# A nanobody against a Moraxella BolA family transcriptional regulator

The target, a BolA family transcriptional regulator from Moraxella: MNSDDLIALLRPHFVDAHIEAVNQGNKFELLIVDNAFEGKRLVARQQMIFALVNEHIQSGAMHALTIHALTPAEYDARKSN

The starting nanobody: QVQLQESGGGLVQPGGSLRLSCTASESIYSIYLVGWYRQISGKERELVARINFDDSSTDYSDSVKGRFTITRDNTKNTVYLQMNSLKRGDTAVYYCNAILKNDESFAFIWGQGTQVTVSS

The two are predicted to dock like this:
């Protein structure tokens, strides 16, 4: 599994999201920016992502994953700083 | 990136005890949830015990209830699994899994595993 595979897993559920993913071996980092995160605390956002990738976590295909799940407003504010 | 280090595995006789530890490397993250899993040879990984750092709730598989205890060290990024009354069927590689968070992101990570062998 690589970063392109991760994006492909997420895209059907986040059709218009801005998604960036990289991997070094089995360690992954993900940025996903989508309106679906509006009004949701970090734990809820985590659960949305984990539901889609849990099989790969449990198999060990993903040894580590860091997730930045932001609304567009949060993403824009982060870039301005 | 955060790393997990398990330790405390080894060879022990039936009825014996071991204490596993799982330490997260120092980082900008705090622990949200830690689970101990095990992989018995020829089988898939299975949950053994889990602790939620937000509410201190714990969960155990039926096969270890009353024998294993998961605890945390409030002064460190460390979680322990106390394993008592060990049986030959507890022989496995034990993996720590952590879910970590900060203000803006979260992460999960597996440890590399530690072997526990229960044999006379």
């Amino acid at each position: 599994m690589n970063s392109d595979d991760l994006i492909a897993l997420l895209r059907p559920h986040f059709v218009d999201a801005h998604i960036e993913a990289v991997n070094q071996g089995n360690k992954f980092e993900l940025l996903i920016v989508d309106n679906a995160f509006e009004g949701k605390r970090l734990v809820a956002r985590q659960q949305m992502i984990f539901a889609l990738v849990n099989e790969h976590i449990q198999s060990g295909a993903m040894h580590a994953l860091t997730i930045h799940a932001l609304t567009p407003a949060e993403y824009d504010a982060r870039k301005s700083n | 990136q955060v790393q997990l280090q398990e330790s405390g595995g080894g060879l022990v006789q039936p009825g014996g005890s071991l204490r596993l530890s799982c330490t997260a490397s120092e980082s900008i993250y705090s622990i949200y949830l830690v689970g101990w899993y095990r992989q018995i040879s020829g089988k898939e990984r299975e949950l053994v015990a889990r602790i939620n750092f937000d509410d201190s709730s714990t969960d155990y598989s039926d096969s270890v209830k009353g024998r294993f205890t998961i605890t945390r060290d409030n002064t460190k990024n460390t979680v322990y699994l106390q394993m008592n009354s060990l049986k030959r069927g507890d022989t496995a590689v034990y993996y720590c899994n952590a879910i970590l968070k900060n203000d803006e992101s979260f992460a999960f990570i597996w440890g590399q595993g530690t072997q526990v062998t229960v044999s006379s």

In the starting model, the nanobody's CDR3 ran alongside the target's His63–Leu70 segment, pairing backbones with Leu65 and Ile67 and reaching the helical residues Leu42, Gln46, Phe50 and Ile57. Framework Trp110 and Gln112 held target His63.

All structures and binding effects here were computed, not measured. Numbering is sequential along each chain; mutated residues are the binder's, and their contact partners the target's. Each variant was made from the baseline, the best design so far.

## The patch around target Phe50

The first variant combined Tyr32→Ile, Ile99→Val, Ser105→Gln and Phe108→Val. Tyr32 had grazed Val43, Ile99 met Phe50, Ser105 met His68, and Phe108 lay among Phe50, Ile57, Met62, Ala64 and Leu65. With these mutations, predicted recognition deteriorated sharply. No reliable pose emerged; valine may be too small for the hydrophobic patch at 108.

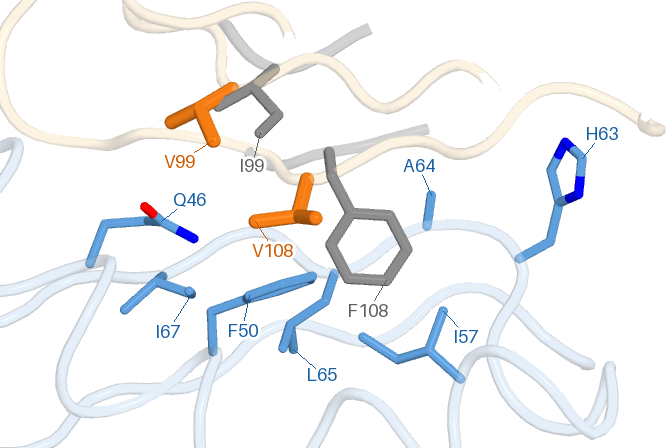
Phe108→Val and Ile99→Val near target Phe50, Ile57 and Leu65, with old side chains gray, new ones orange and target residues blue. Here and below, any dashes link polar atoms that lie close in one sampled model; only those that persist from model to model count as bonds in the text.

Lys101→Glu, Asn102→Gly and Phe108→Tyr changed that same ring, a lysine without steady contacts and an asparagine brushing Leu42. The mutations boosted predicted affinity and became the baseline. Tyr108 stayed against Phe50 and Ile57 and added hydrogen bonds to Gln46, including its backbone, while Glu101 and Gly102 skimmed Leu42. The individual contributions were unresolved.

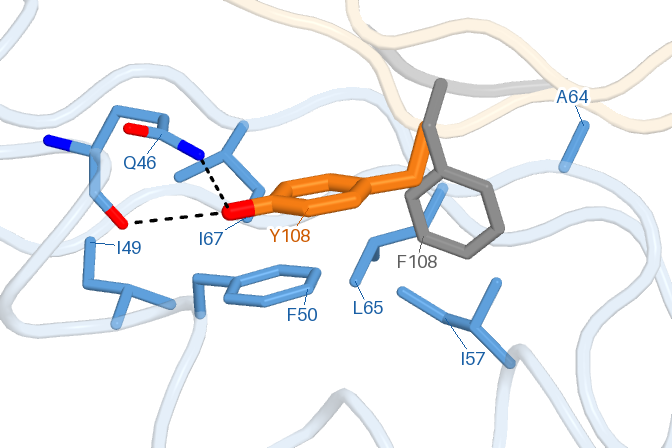
Phe108→Tyr among target Gln46, Phe50 and Ile57.

Next came Glu104→Phe, Ala107→Pro and Tyr108→Arg. Glu104 had rested on Leu70, Ala107 lightly on Leu65 and Thr66, and Tyr108 in its patch. Where these were made, predicted affinity plunged. The complex could not be placed confidently; proline may distort the paired strand, and arginine would bring charge into a greasy site.

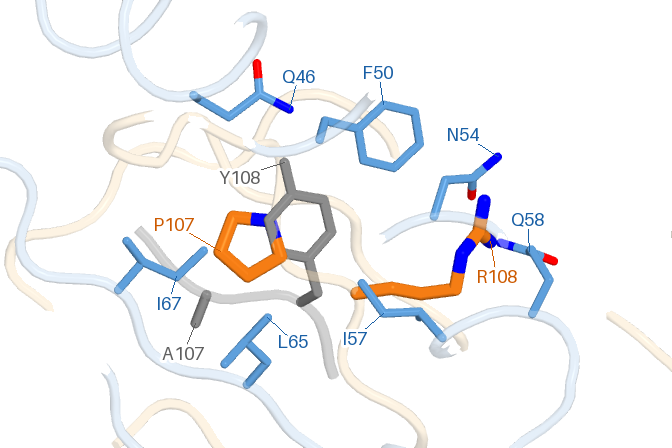
Tyr108→Arg and Ala107→Pro, overlaid on the baseline pose near target Phe50 and Ile57.

## The surface around target Leu70

Tyr32→Ile and Glu104→Asp replaced residues lying against Val43 and Leu70, respectively. This variant was predicted to engage the target about as strongly as the baseline, which was kept. Asp104 formed a salt bridge with Arg78, perhaps offsetting lost contacts at 32, 99 and 108.

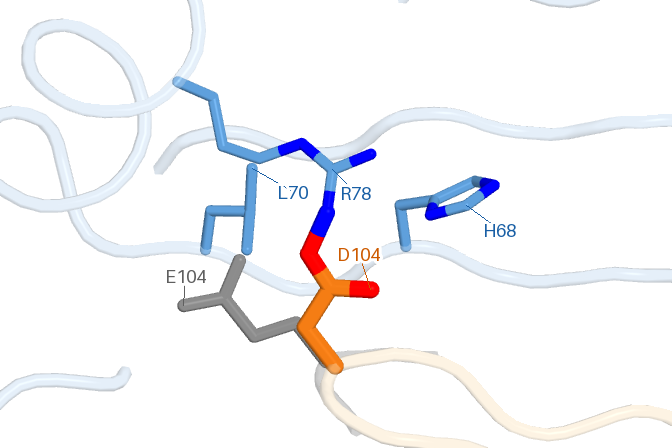
Glu104→Asp beside target Leu70 and Arg78.

Glu104→Phe was then paired with Ile109→Thr, altering the contacts with Leu70 and Ala64. Against the baseline, the pair likely tied on predicted binding and was not kept. Phe104 covered Leu70 and Glu74 and made a backbone hydrogen bond with Ala69, but Thr109 only brushed Ala64, so gain and loss may have cancelled.

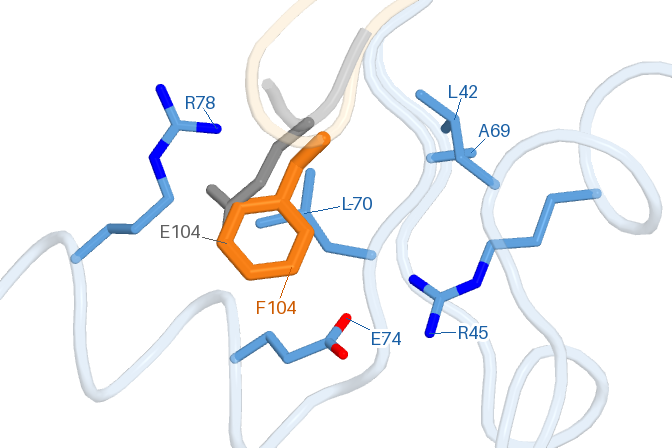
Glu104→Phe near target Ala69, Leu70 and Glu74.

## The CDR3 strand and neighboring CDR1

Asn97→Ser, Ser105→Asp and Phe106→Tyr followed. Asn97 had grazed Ile57 and Gln58, Ser105 met His68, and Phe106 nestled among Leu42, Arg45, Gln46, Ile49 and Ile67. With these mutations, modelled recognition deteriorated severely. Ser97 lost contact, Asp105 reached Thr66, and Tyr106 moved from Arg45 and Ile49 toward Val43, suggesting that its hydroxyl did not fit the recess.

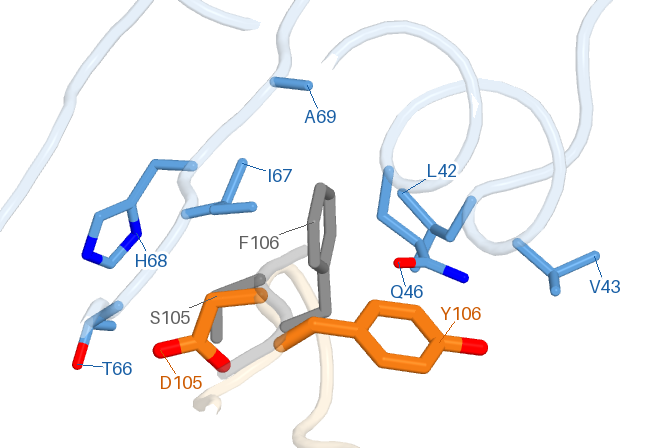
Phe106→Tyr and Ser105→Asp near target Leu42, Gln46 and His68.

Phe106→Tyr returned with Glu101→Asn, changing the recessed ring and a light contact with Leu42 and Val43. The mutations badly compromised predicted affinity. No dependable pose was found. Tyr106 was the shared suspect, although never tested alone.

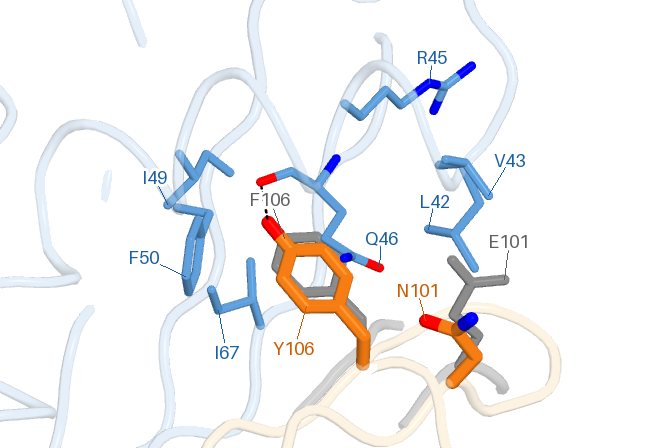
Phe106→Tyr and Glu101→Asn near target Leu42, Val43 and Ile49.

Tyr29→Asn, Tyr32→Arg, Ile99→Thr and Ile109→Pro affected a faint contact with Thr66 and firmer ones with Val43, Gln46, Phe50 and Ala64. Where these were made, computed affinity fell steeply. The binder adopted a different pose, with none of the new residues in steady contact. Proline may have disturbed the backbone leading into Trp110.

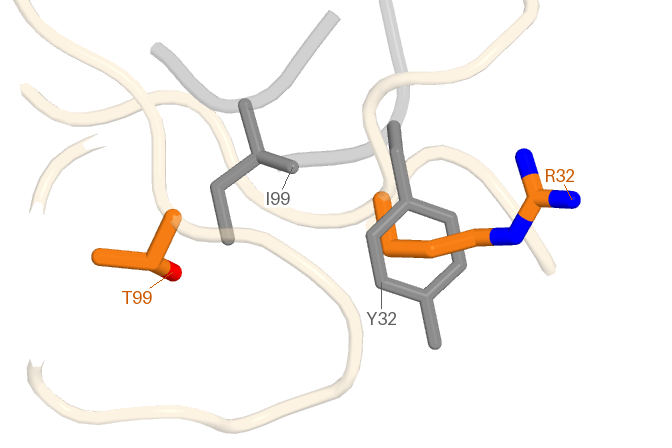
Tyr32→Arg and Ile99→Thr, with the old binder overlaid on the variant's pose and no target residue near enough to draw.

Tyr32→Phe and Tyr108→Phe removed hydroxyls from the ring on Val43 and the ring bonded to Gln46. The variant was predicted to engage the target about as well as the baseline, which stood. Both rings stayed on the target, though the Gln46 hydrogen bonds disappeared. At 108, the ring therefore seemed to matter more than the hydroxyl.

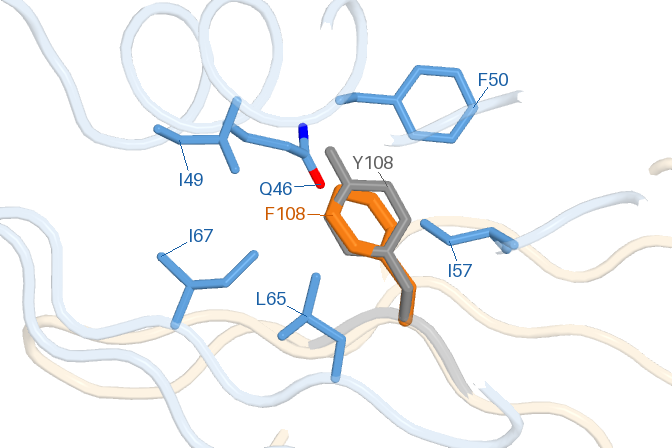
Tyr108→Phe among target Gln46, Phe50 and Ile57.

Glu101→Tyr, Ser105→Asn and Tyr108→Arg altered residues near Leu42, His68 and Phe50, respectively. Against the baseline, they likely lost heavily on predicted binding. Again Arg108 came without a credible pose, consistent with that patch preferring an uncharged ring.

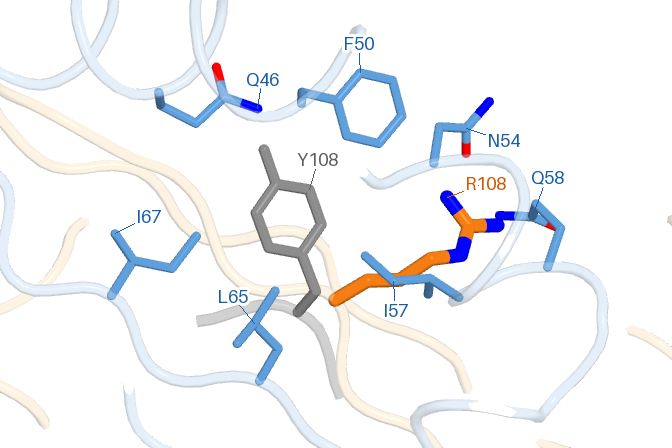
Tyr108→Arg, overlaid on the baseline pose near target Phe50, Ile57 and Leu65.

## The CDR3 turn and target Leu42

Tyr29→Ser and Glu104→Tyr replaced a slight contact with Thr66 and the glutamate on Leu70. With both made, predicted recognition improved, giving a new baseline. Ser29 made no steady contact, while Tyr104 lay across Leu70 and Glu74 and bonded to the Ala69 backbone, plausibly extending the strand pairing. Phe104 had done likewise in a tie, so the hydroxyl or the accompanying mutations may explain the difference.

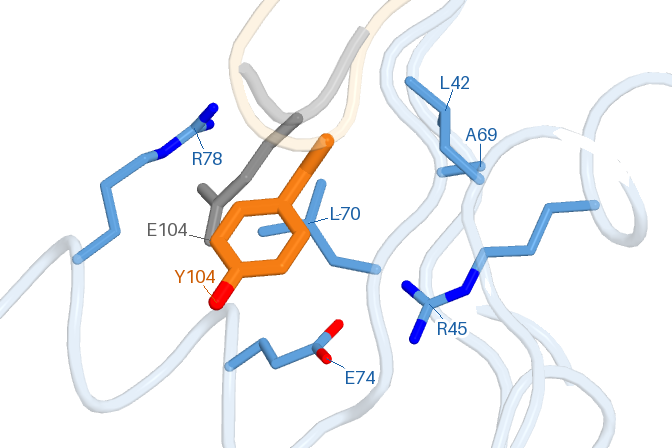
Glu104→Tyr near target Ala69, Leu70 and Glu74.

Tyr32→Ser, Tyr104→Leu, Phe106→Val and Ile109→Phe came next. Tyr32 now only grazed Gln46, Tyr104 covered Leu70 and Glu74, Phe106 filled its recess, and Ile109 met Ala64. The mutations severely compromised computed affinity. Ser32 lost contact and Phe109 kept Ala64. Leu104 gave up Ala69 and Glu74, and Val106 reached less deeply, so shrinking both rings together was a plausible cause.

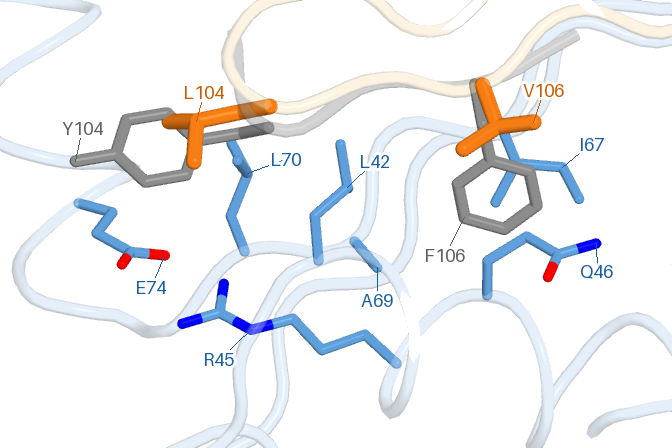
Phe106→Val and Tyr104→Leu near target Leu42, Gln46 and Leu70.

Gly102→Val and Ser105→Phe enlarged a residue skimming Leu42 and one resting on His68. Where these were made, predicted affinity dropped. Phe105 added Thr66 and other contacts appeared elsewhere, but Val102 touched nothing steadily and Tyr104 lost its hold on Ala69, Leu70 and Glu74. The turn may have needed glycine's flexibility.

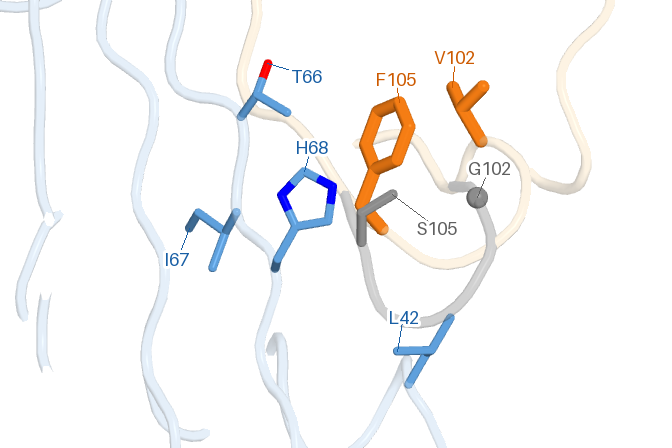
Ser105→Phe and Gly102→Val near target Leu42, Thr66 and His68.

Tyr104→Ser and Phe106→Ser removed the rings on Leu70 and in the recess by Gln46. This variant was predicted to engage the target far less strongly than the baseline. It had no convincing pose, probably because serines bury so little surface.

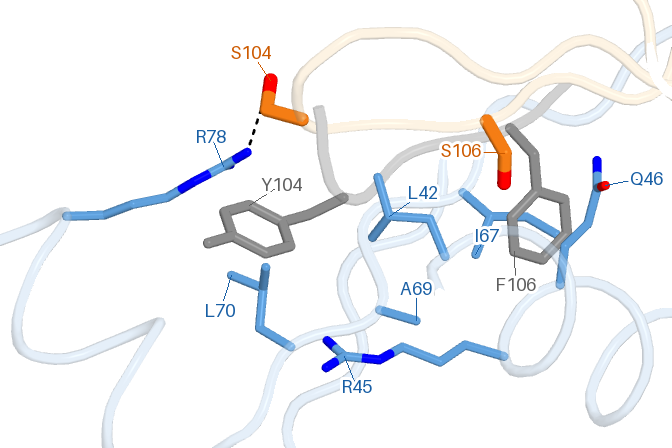
Phe106→Ser and Tyr104→Ser near target Leu42, Gln46 and Leu70.

Ile99→Thr, Tyr104→Phe, Ser105→Arg and Ala107→Ile changed a faint contact with Gln46 and firmer ones with Leu70, His68 and Thr66, respectively. Against the baseline, the set likely lost by a wide margin on predicted binding. Yet 104, 105 and 107 kept their partners, with only Thr99 and Glu101 disengaging. The contacts did not explain so large a drop.

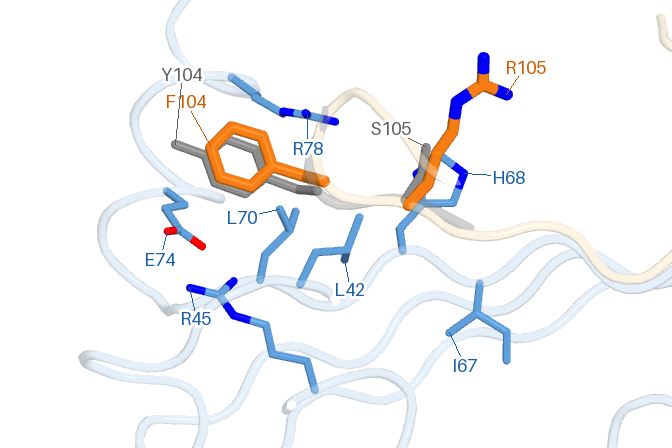
Tyr104→Phe and Ser105→Arg near target His68, Leu70 and Glu74.

## Along target Thr66 to Leu70

Tyr32→Ser, Asp103→Glu, Phe106→Arg and Ala107→Ser were made together. Tyr32 had brushed Gln46, Asp103 had no steady partner, Phe106 occupied the recess, and Ala107 met Thr66. Predicted recognition improved, and this became the baseline. Ser107 hydrogen-bonded to Thr66, Tyr104 gained Leu42, which Glu103 also grazed, and the backbone of the binder's framework Arg45 bonded to Gln58. Arg106 left the recess but kept Gln46 and the Ile67 backbone bond. Its long chain may have replaced part of the ring's packing, although no mutation could be credited alone.

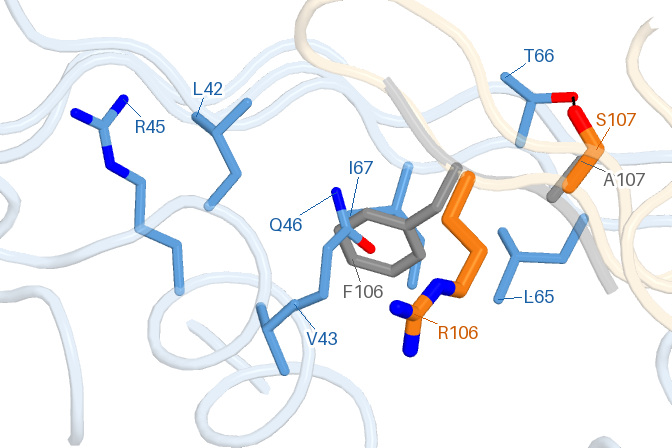
Phe106→Arg and Ala107→Ser near target Gln46, Thr66 and Ile67.

Glu103→Phe and Tyr104→Phe altered a glancing contact with Leu42 and the ring spanning Leu42, Leu70 and Glu74. The mutations greatly compromised predicted affinity. No trustworthy pose remained; two adjacent hydrophobic residues may have suited this turn poorly.

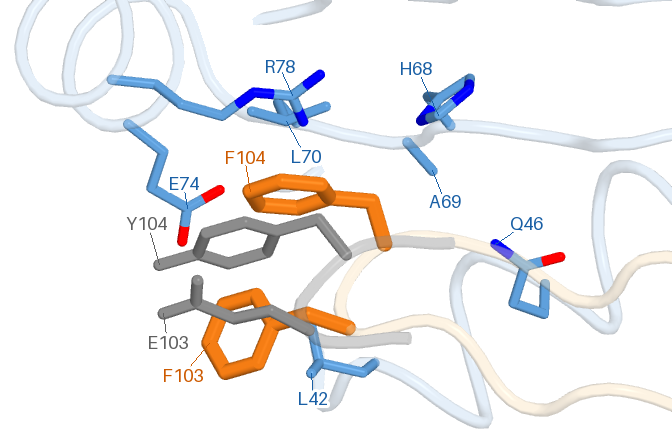
Tyr104→Phe and Glu103→Phe, overlaid on the baseline pose near target Leu42, Leu70 and Glu74.

Glu103→Ile with Tyr104→Phe changed the same contacts. Here, modelled affinity fell drastically, again without a reliable pose. Since Phe104 had been tolerated in an earlier background, losing the polar residue at 103 was a reasonable suspect, but the missing hydroxyl could not be excluded.

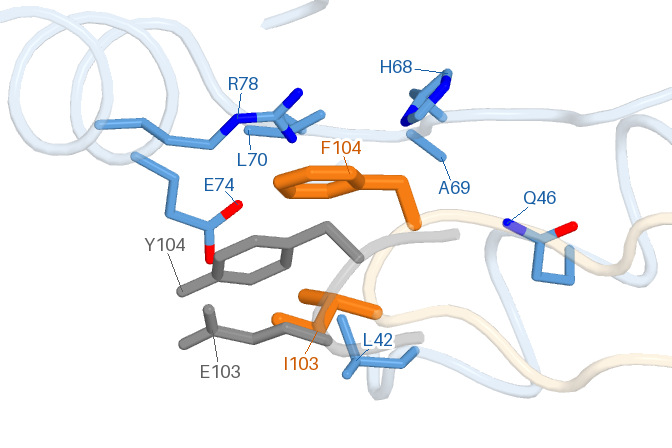
Tyr104→Phe and Glu103→Ile, overlaid on the baseline pose near target Leu42, Leu70 and Glu74.

Tyr104→Gln, Arg106→Gln, Ser107→Phe and Tyr108→Asn rewrote the residues facing Leu70, Gln46, Thr66 and Phe50, respectively. The variant was predicted to engage the target much less strongly than the baseline. It could not be docked with confidence, plausibly because both aromatic anchors were gone.

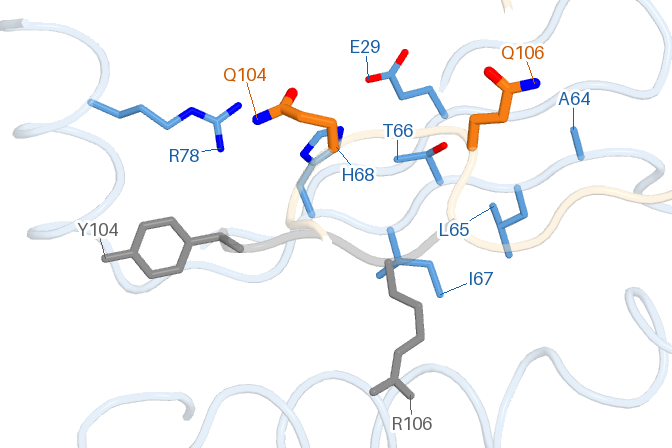
Tyr104→Gln and Arg106→Gln, overlaid on the baseline pose near target Thr66, Ile67 and His68.

## What the target favors

The best design carried Tyr29→Ser, Tyr32→Ser, Lys101→Glu, Asn102→Gly, Asp103→Glu, Glu104→Tyr, Phe106→Arg, Ala107→Ser and Phe108→Tyr. It had a confidently modelled interface and was predicted to bind far better than the start.

Its sequence: QVQLQESGGGLVQPGGSLRLSCTASESISSISLVGWYRQISGKERELVARINFDDSSTDYSDSVKGRFTITRDNTKNTVYLQMNSLKRGDTAVYYCNAILEGEYSRSYIWGQGTQVTVSS

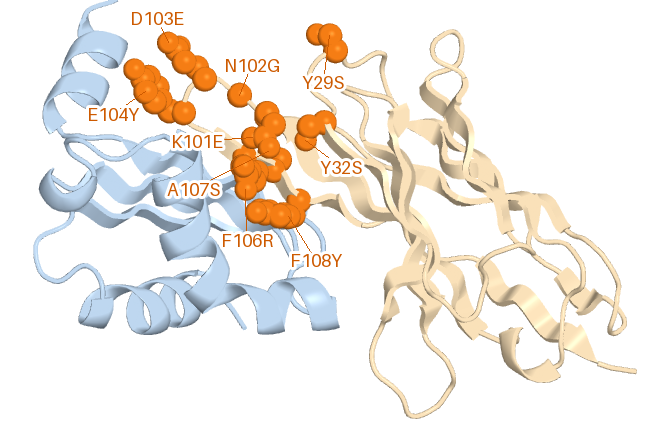
The final complex, with the target pale blue, the binder pale orange and side chains that differ from the start as orange spheres.

The predictions favored a CDR3 strand whose positions 104, 106 and 108 paired backbones with target Ala69, Ile67 and Leu65, while binder Trp110 and Gln112 held target His63. Position 108 wanted tyrosine or phenylalanine against Phe50 and Ile57, and 104 did best as tyrosine over Leu70 and Glu74. Phenylalanine or arginine served at 106, beside Gln46. Small residues suited the positions between: serine at 105 against His68, and serine or alanine at 107 against Thr66. The CDR1 tyrosines appeared dispensable.

The predictions disfavored proline at 107 or 109, small or charged residues at 108, tyrosine or short side chains at 106, replacements for Ser105, and hydrophobic residues at 102 or 103. These cautions all came from combined mutations, so none was established in isolation.